# Substitutions in a minibinder against putative enoyl-CoA hydratase 1

The target is putative enoyl-CoA hydratase 1 from Shimia.

Target sequence: MISRILKLEDGVGCEFGLSKWVQIEPSMITAFAQATGEQPESSAPDVAPSFLTLSLLSQMIADAVPRTEAESTGINYGFDRVRFVTPVIAGAEIRGRFTLAKYAEPQPGVIETQWNVTVEIKDEEKPALVAQWKNLRFEKDTATLAQAS

Starting binder sequence: GFLKTLDDILKYIEGISEKDLSIREKIGEKLEKVILKVQKDNPPDSPEANEFVKNLKKILVHVEQKYKNYPPKDVKKNTKKEVRKLKKLLSQ

Predicted starting complex, target first:
């Protein structure tokens, strides 16, 4: 979003963005297995672990939904639902489709967002996964941060 | 009033020629100017003006995300679909 009169909350109910395609490389599957101990099934060694696909949401949302300088680091606050629909095979391309379902500011400078997420597989009718994803962000305040240090 | 103006804006977007890509880029600028003018010309606690601005901002988000996130050739064929999506979004 580039218009200077728009805020993230103005897009509640809207599809906010579509990430670039990410190709699932065999090396990503190997690295995920090494990091987590989650090895591919021996009968399907080139199927990406579903948690690998889920882990890419952070990259996809950063690409699809730009942050302003006023926003601090966000954190993964949780999911209300995740459903893994279609296995992703090495070499496939996936992308995230993000709709902002909720925006709340329960306390000043604390922003809670909920995203309806569809991870699409290129040339496939069914998605890799669908999710309801919650993020918590904190507004930056340079004067407040300087005082706290 | 504002409801008639909103309907006129949606009809304008629906009538945009698929061949004129420069109008697609300018829709966002026009919507921004209308929003700023309404906010300038109305009290900040006007319920009717605030609802109109809210609806215009939803249209602006949709136009900016749709036209900037997709290749231009894909967008040119979907103008009527985009207006239907906007009408559905605004009815909520």
């Amino acid at each position: 979003m580039i218009s200077r009169i728009l805020k993230l909350e103005d897009g509640v109910g809207c599809e906010f963005g579509l990430s670039k395609w990410v190709q699932i490389e065999p090396s990503m599957i190997t690295a995920f297995a090494q990091a987590t101990g989650e090895q591919p099934e021996s009968s399907a060694p080139d199927v990406a672990p579903s948690f690998l696909t889920l882990s890419l949401l952070s990259q996809m949302i950063a690409d699809a939904v730009p942050r302003t300088e006023a926003e601090s680091t966000g954190i993964n606050y949780g999911f209300d639902r995740v459903r893994f629909v279609t296995p992703v095979i090495a070499g496939a391309e996936i992308r995230g489709r993000f709709t902002l379902a909720k925006y709340a500011e329960p306390q000043p400078g604390v922003i809670e967002t909920q995203w309806n997420v569809t991870v699409e597989i290129k040339d496939e009718e069914k998605p890799a996964l669908v999710a309801q994803w919650k993020n918590l962000r904190f507004e930056k305040d340079t004067a407040t941060l300087a005082q706290a240090s | 009033g504002f409801l008639k103006t909103l309907d006129d804006i949606l009809k304008y977007i629906e009538g945009i020629s698929e061949k004129d890509l420069s109008i697609r880029e300018k829709i966002g600028e026009k919507l921004e100017k209308v929003i700023l003018k309404v906010q300038k010309d109305n009290p900040p606690d006007s319920p009717e003006a605030n609802e109109f601005v809210k609806n215009l901002k939803k249209i602006l988000v949709h136009v900016e995300q749709k036209y900037k996130n997709y290749p231009p050739k894909d967008v040119k064929k979907n103008t009527k679909k985009e207006v239907r999506k906007l009408k559905k979004l605004l009815s909520q």

Structures and outcomes here are all computational: a prediction, not an assay, decides each verdict.

## Leu36→Phe, Leu60→Ala, Val61→Thr and Gln65→Lys

The first mutant changes binder Leu36 in helix 2 and three residues in helix 3. Their contacts are unknown because the starting design, the current lead, has no reliable placement on the target. These substitutions are expected to lower affinity. The mutant cannot be placed either, so contacts offer no explanation.

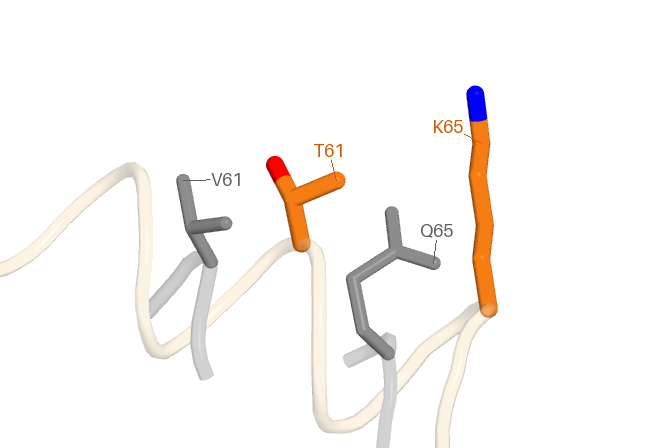
Val61→Thr and Gln65→Lys, with old side chains gray and new ones orange; target residues, blue in other close-ups, are too distant to draw. In every panel, a dashed line is a polar contact in that particular model; the description keeps to bonds found in a majority of the models.

## Lys57→His, Leu60→Phe, Val61→Ser and Leu89→Thr

Three substitutions fall in helix 3 and the last in helix 4, again without known contacts. Carrying them, the binder is probably weaker than the current lead. Its placement remains uncertain, as does the cause.

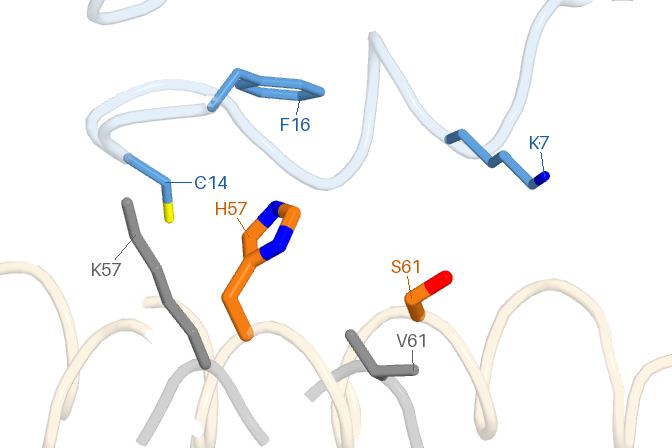
Val61→Ser and Lys57→His, with the old binder overlaid on the mutant, near target Lys7, Cys14 and Phe16.

## Lys58→Thr

A long, positive side chain in helix 3 becomes short and neutral. If the binder takes on Lys58→Thr, its engagement will likely be greatly enhanced, and this mutant becomes the current lead. It adopts a defined position, with Thr58 against target Cys14, although that contact alone does not explain so large a gain.

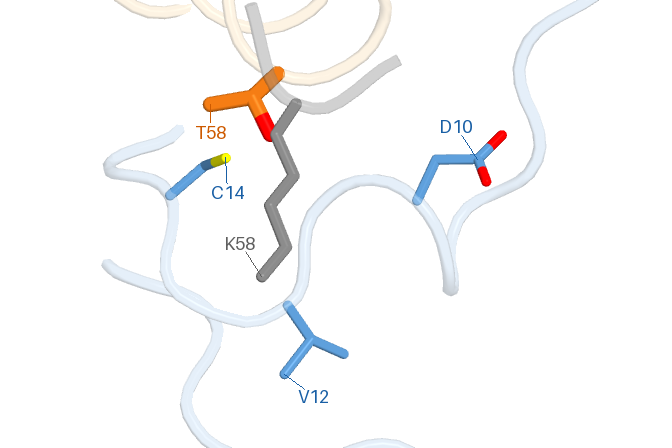
Lys58→Thr beside target Asp10, Val12 and Cys14.

## Glu25→Lys

Binder Glu25, in helix 2, rests against target Met1. The binder bearing lysine here is predicted to engage the target far less tightly than the current lead does. It loses its reliable placement; the charge reversal may be responsible, but the Met1 contact does not show how.

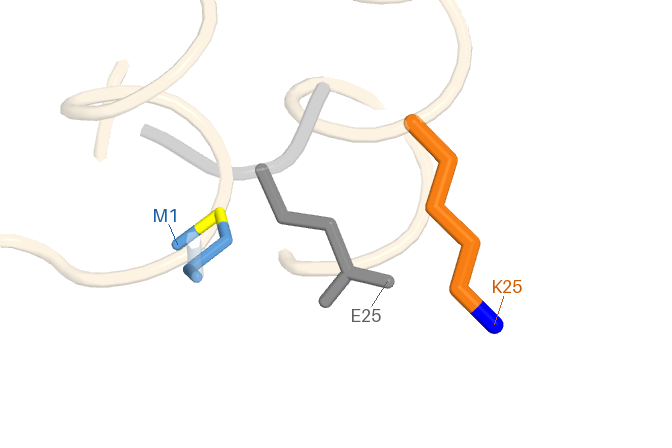
Glu25→Lys, overlaid on the earlier complex, beside target Met1.

## Lys66→His

Binder Lys66, in helix 3, lies against target Glu15. Computed scoring places Lys66→His far below the current lead. No dependable complex emerges, perhaps because histidine, shorter and mostly neutral, complements the acidic glutamate poorly.

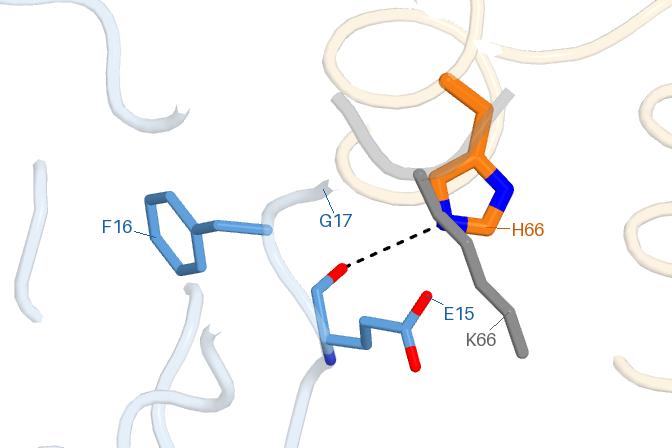
Lys66→His beside target Glu15, Phe16 and Gly17.

## Glu32→Ile, Lys57→Asp, Val61→His and Gln65→Tyr

In binder helix 2, Glu32 hydrogen-bonds to target Ser3 and touches Ile5. In helix 3, Lys57 forms a salt bridge with target Asp10, Val61 sits among target Leu6, Gly11, Cys14 and Phe16, and Gln65 meets target Phe16 and Pro66.

Together the substitutions are expected to lower affinity sharply. The mutant has no trustworthy placement. Repulsion from target Asp10 and crowding at position 61 are plausible causes, but neither is isolated.

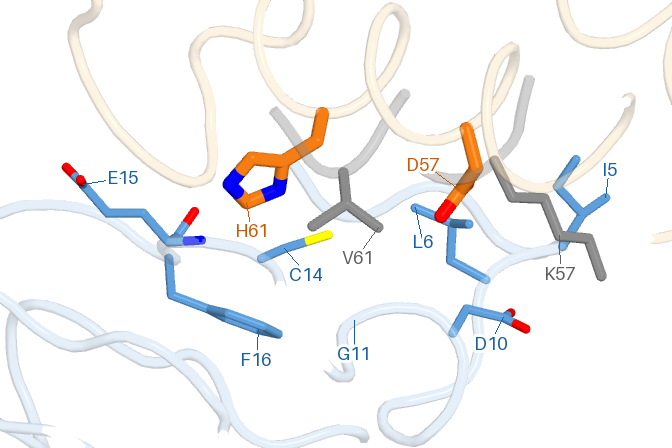
Val61→His and Lys57→Asp, overlaid on the earlier complex, near target Leu6, Asp10, Gly11, Cys14 and Phe16.

## Leu60→Gln

Binder Leu60, in helix 3, nestles against target Ile5 and Leu6. Carrying glutamine instead, the binder is probably much weaker than the current lead. Its position becomes uncertain, suggesting that a polar amide suits this hydrophobic patch badly.

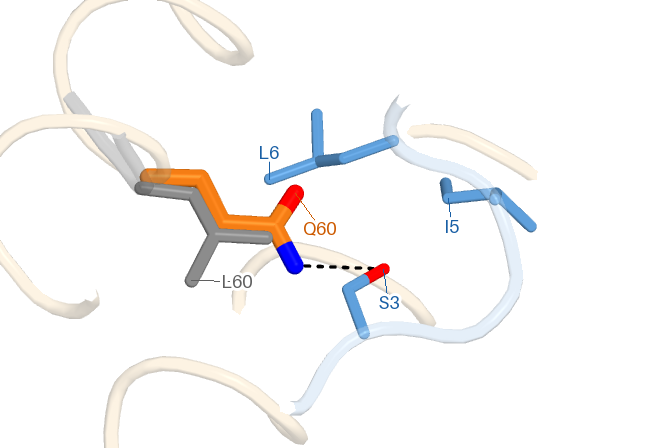
Leu60→Gln beside target Ser3, Ile5 and Leu6.

## Lys33→Asp, Thr58→Lys, Gln65→Tyr and Lys81→Asn

Binder Lys33 in helix 2 and Lys81 in helix 4 make no persistent target contact. Thr58 touches target Cys14, and binder Gln65 touches target Phe16 and Pro66. With all four substitutions, engagement will likely be enhanced, making this the current lead.

Tyr65 keeps both partners and adds target Ile2, although binder Glu64 and Lys68 lose hydrogen bonds to the target backbone. The aromatic ring may suit these nonpolar neighbours, but cannot be credited separately. The restored Lys58 also touches target Cys14, so threonine is evidently not essential there.

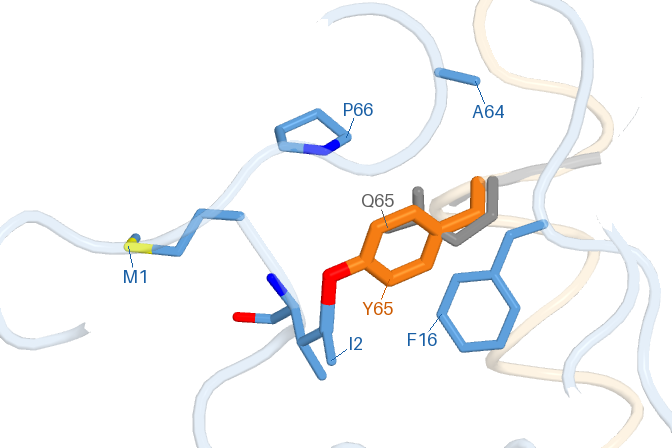
Gln65→Tyr among target Met1, Ile2, Phe16, Ala64 and Pro66.

## Tyr65→Arg

Binder Tyr65 spans target Ile2, Phe16 and Pro66. The binder bearing arginine is predicted to engage about as tightly as the current lead, which is retained. Arg65 keeps only target Phe16. Its long side chain may replace enough of the ring's packing to make an aromatic residue unnecessary.

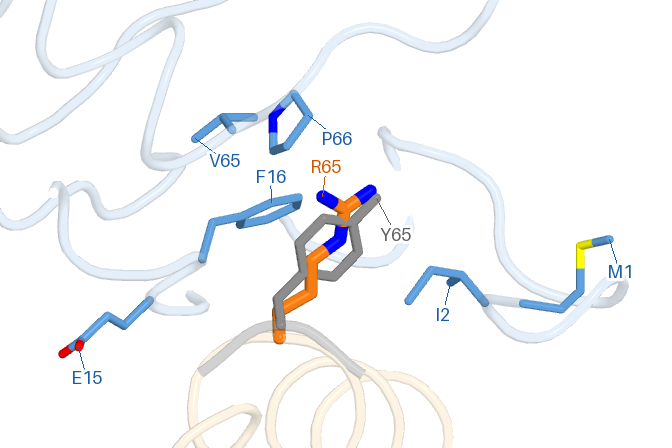
Tyr65→Arg near target Ile2, Glu15, Phe16 and Pro66.

## Val61→Ala

Binder Val61 occupies the space between target Leu6, Gly11, Cys14 and Phe16. Computed scoring puts Val61→Ala far below the current lead. Alanine only grazes its neighbours and no longer reaches target Phe16, while binder Lys58 loses target Cys14. Removing two methyl groups probably leaves a hollow that new contacts elsewhere cannot offset.

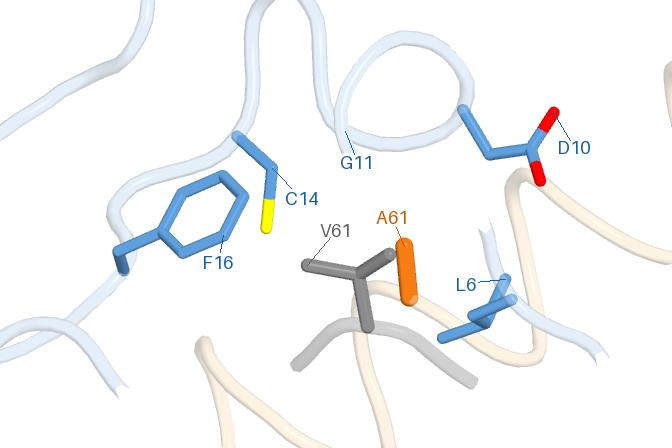
Val61→Ala among target Leu6, Asp10, Gly11, Cys14 and Phe16.

## Glu32→Asp, Lys66→Gln and Lys68→His

Binder Glu32 contacts target Ser3 and Ile5, Lys66 now forms a salt bridge with target Glu15, and Lys68, in a binder loop, brushes target Pro66. The three substitutions are expected to lower affinity.

Asp32 gains a salt bridge with target Arg4, but binder Gln66 only hydrogen-bonds to target Glu15 and Phe16, and binder His68 makes no lasting contact. Losing the charge at 66 may be the cost, as with Lys66→His, though the effects cannot be separated.

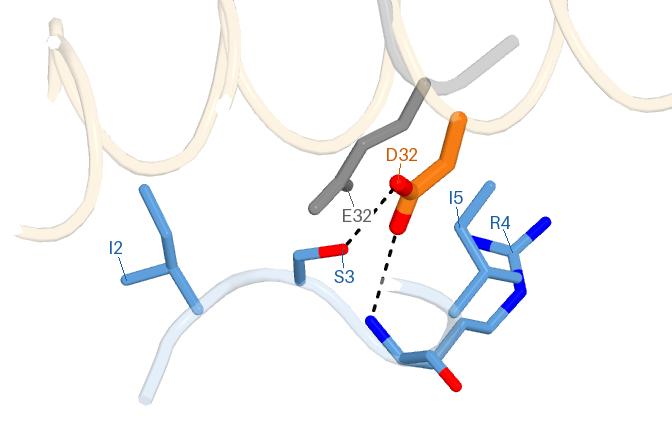
Glu32→Asp beside target Ile2, Ser3, Arg4 and Ile5.

## Ser22→Asp, Glu64→Val and Lys68→Arg

Binder Ser22, in a loop, has no stable target contact; Glu64, in helix 3, touches target Ser3; and Lys68 skims target Pro66. Carrying these substitutions, the binder is probably stronger than the current lead, and replaces it.

Val64 lies against target Met1 and Leu6. Binder Arg68 hydrogen-bonds to the backbone of target Asp63 and rests on Pro66. Binder Glu32 gains a salt bridge and a backbone hydrogen bond with target Arg4, while binder Asp22 finds no steady partner. Hydrophobic packing and arginine's reach may both contribute.

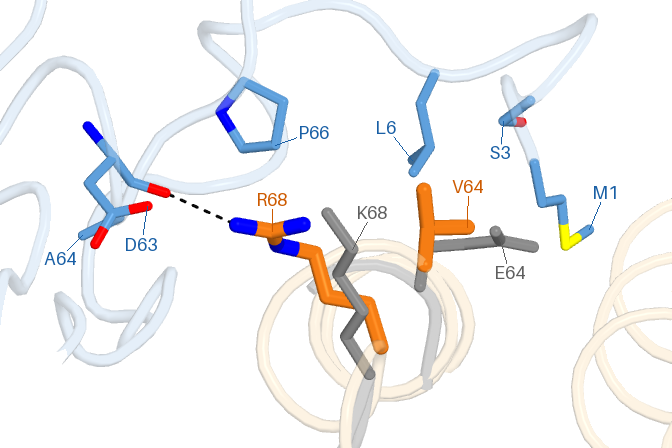
Lys68→Arg and Glu64→Val near target Met1, Ser3, Leu6, Asp63 and Pro66.

## Arg24→Phe, Lys58→His and Arg68→Thr

Binder Arg24, in helix 2, grazes target Met1; Lys58 touches target Cys14; and Arg68 holds target Asp63 and Pro66. If the binder takes on these substitutions, engagement will likely be impaired.

Phe24 remains marginal, and His58 adds a hydrogen bond to the backbone of target Val12. However, binder Thr68 loses both partners and binder Val61 loses target Gly11, which may outweigh that bond.

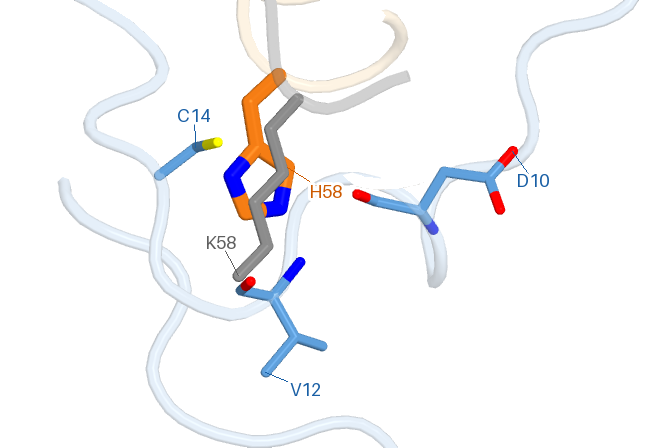
Lys58→His beside target Asp10, Val12 and Cys14.

## Glu32→Gln, Lys57→Gln and Tyr65→Trp

Binder Glu32 and Lys57 form salt bridges with target Arg4 and Asp10, respectively, while binder Tyr65 covers target Phe16 and Pro66. The mutant is predicted to engage far less tightly than the current lead.

Both glutamines still touch the target, but their salt bridges are gone, and binder Val64 loses target Met1. Trp65 adds target Leu6, and binder Glu29 pairs with target Arg4. The lost charge pairs are a likely cause, though tryptophan's bulk may also matter.

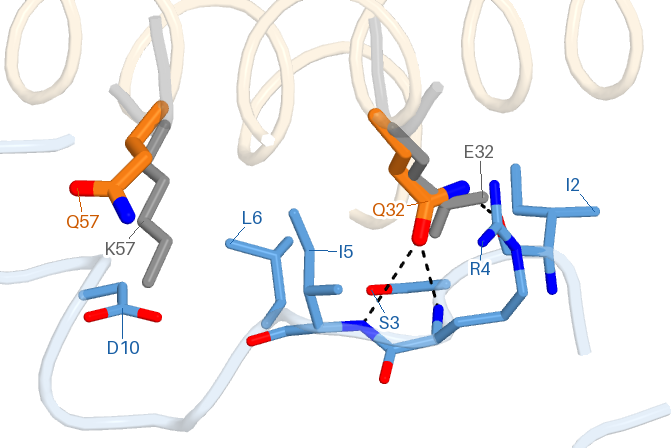
Glu32→Gln and Lys57→Gln near target Ser3, Arg4, Ile5, Leu6 and Asp10.

## Arg68→Val

From its loop, binder Arg68 reaches target Pro66 and the backbone of Asp63. Computed scoring places Arg68→Val below the current lead. Valine keeps neither contact, presumably because its side chain is short and cannot donate a hydrogen bond.

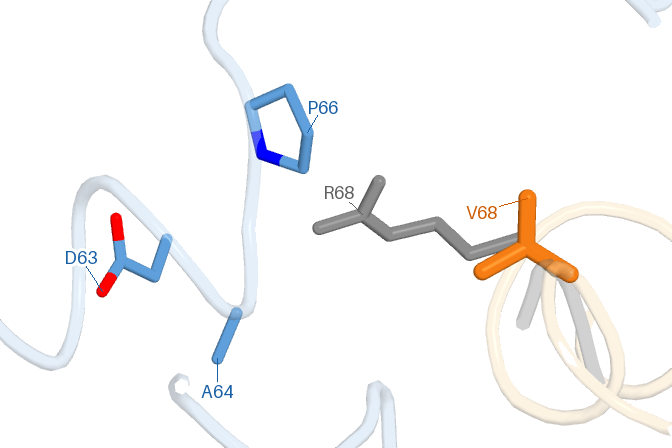
Arg68→Val beside target Asp63, Ala64 and Pro66.

## Leu60→Trp

Binder Leu60 still lies against target Ile5 and Leu6. Tryptophan here is expected to lower affinity greatly. Trp60 trades target Ile5 for Ser3, and binder Glu32 loses its hydrogen bond to that serine and its packing against target Arg4. The large ring probably crowds this neighbouring network.

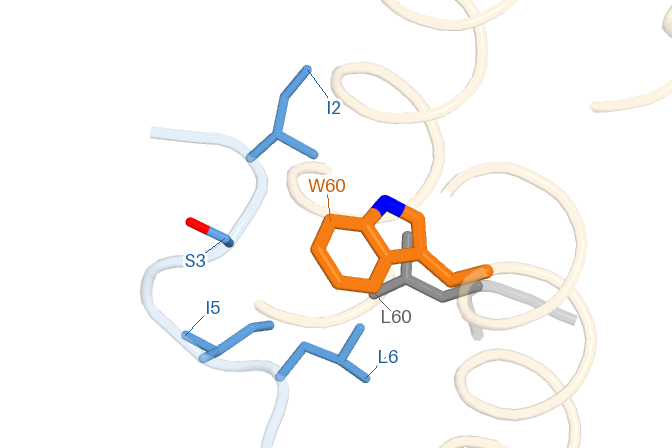
Leu60→Trp beside target Ile2, Ser3, Ile5 and Leu6.

## The final design

The best design is the lead established by Ser22→Asp, Glu64→Val and Lys68→Arg. It also inherits Lys33→Asp, Gln65→Tyr and Lys81→Asn, with position 58 back to lysine. Its interface is confidently modelled, and it is predicted to bind far better than the start.

Final binder sequence: GFLKTLDDILKYIEGISEKDLDIREKIGEKLEDVILKVQKDNPPDSPEANEFVKNLKKILVHVVYKYRNYPPKDVKKNTKNEVRKLKKLLSQ

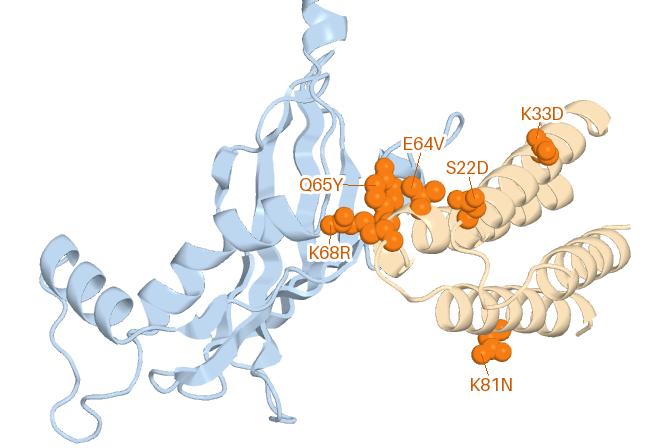
The final complex, with the target pale blue, the binder pale orange and side chains that differ from the start as orange spheres.

## What this target wants from a binder

The predictions favor a closely fitted hydrophobic centre on helix 3: leucine at 60 against target Ile5 and Leu6, and valine at 61 among target Leu6, Gly11, Cys14 and Phe16. Binder Ile35, Leu36 and Val64 extend this surface. Position 65 accepts tyrosine or arginine against target Phe16, and both lysine and threonine appear at 58 in improved designs.

Around the centre, they favor complementary charges: binder Glu32 and, in the final model, Asp33 with target Arg4; Lys57 with target Asp10; and Lys66 with target Glu15. Of these, only position 66 is tested alone. At 68 they favor arginine, which reaches the backbone of target Asp63.

They disfavor glutamine or tryptophan at 60, shrinking Val61, shortening Arg68, reversing the charge of Glu25, and combinations that strip the binder of its paired charges.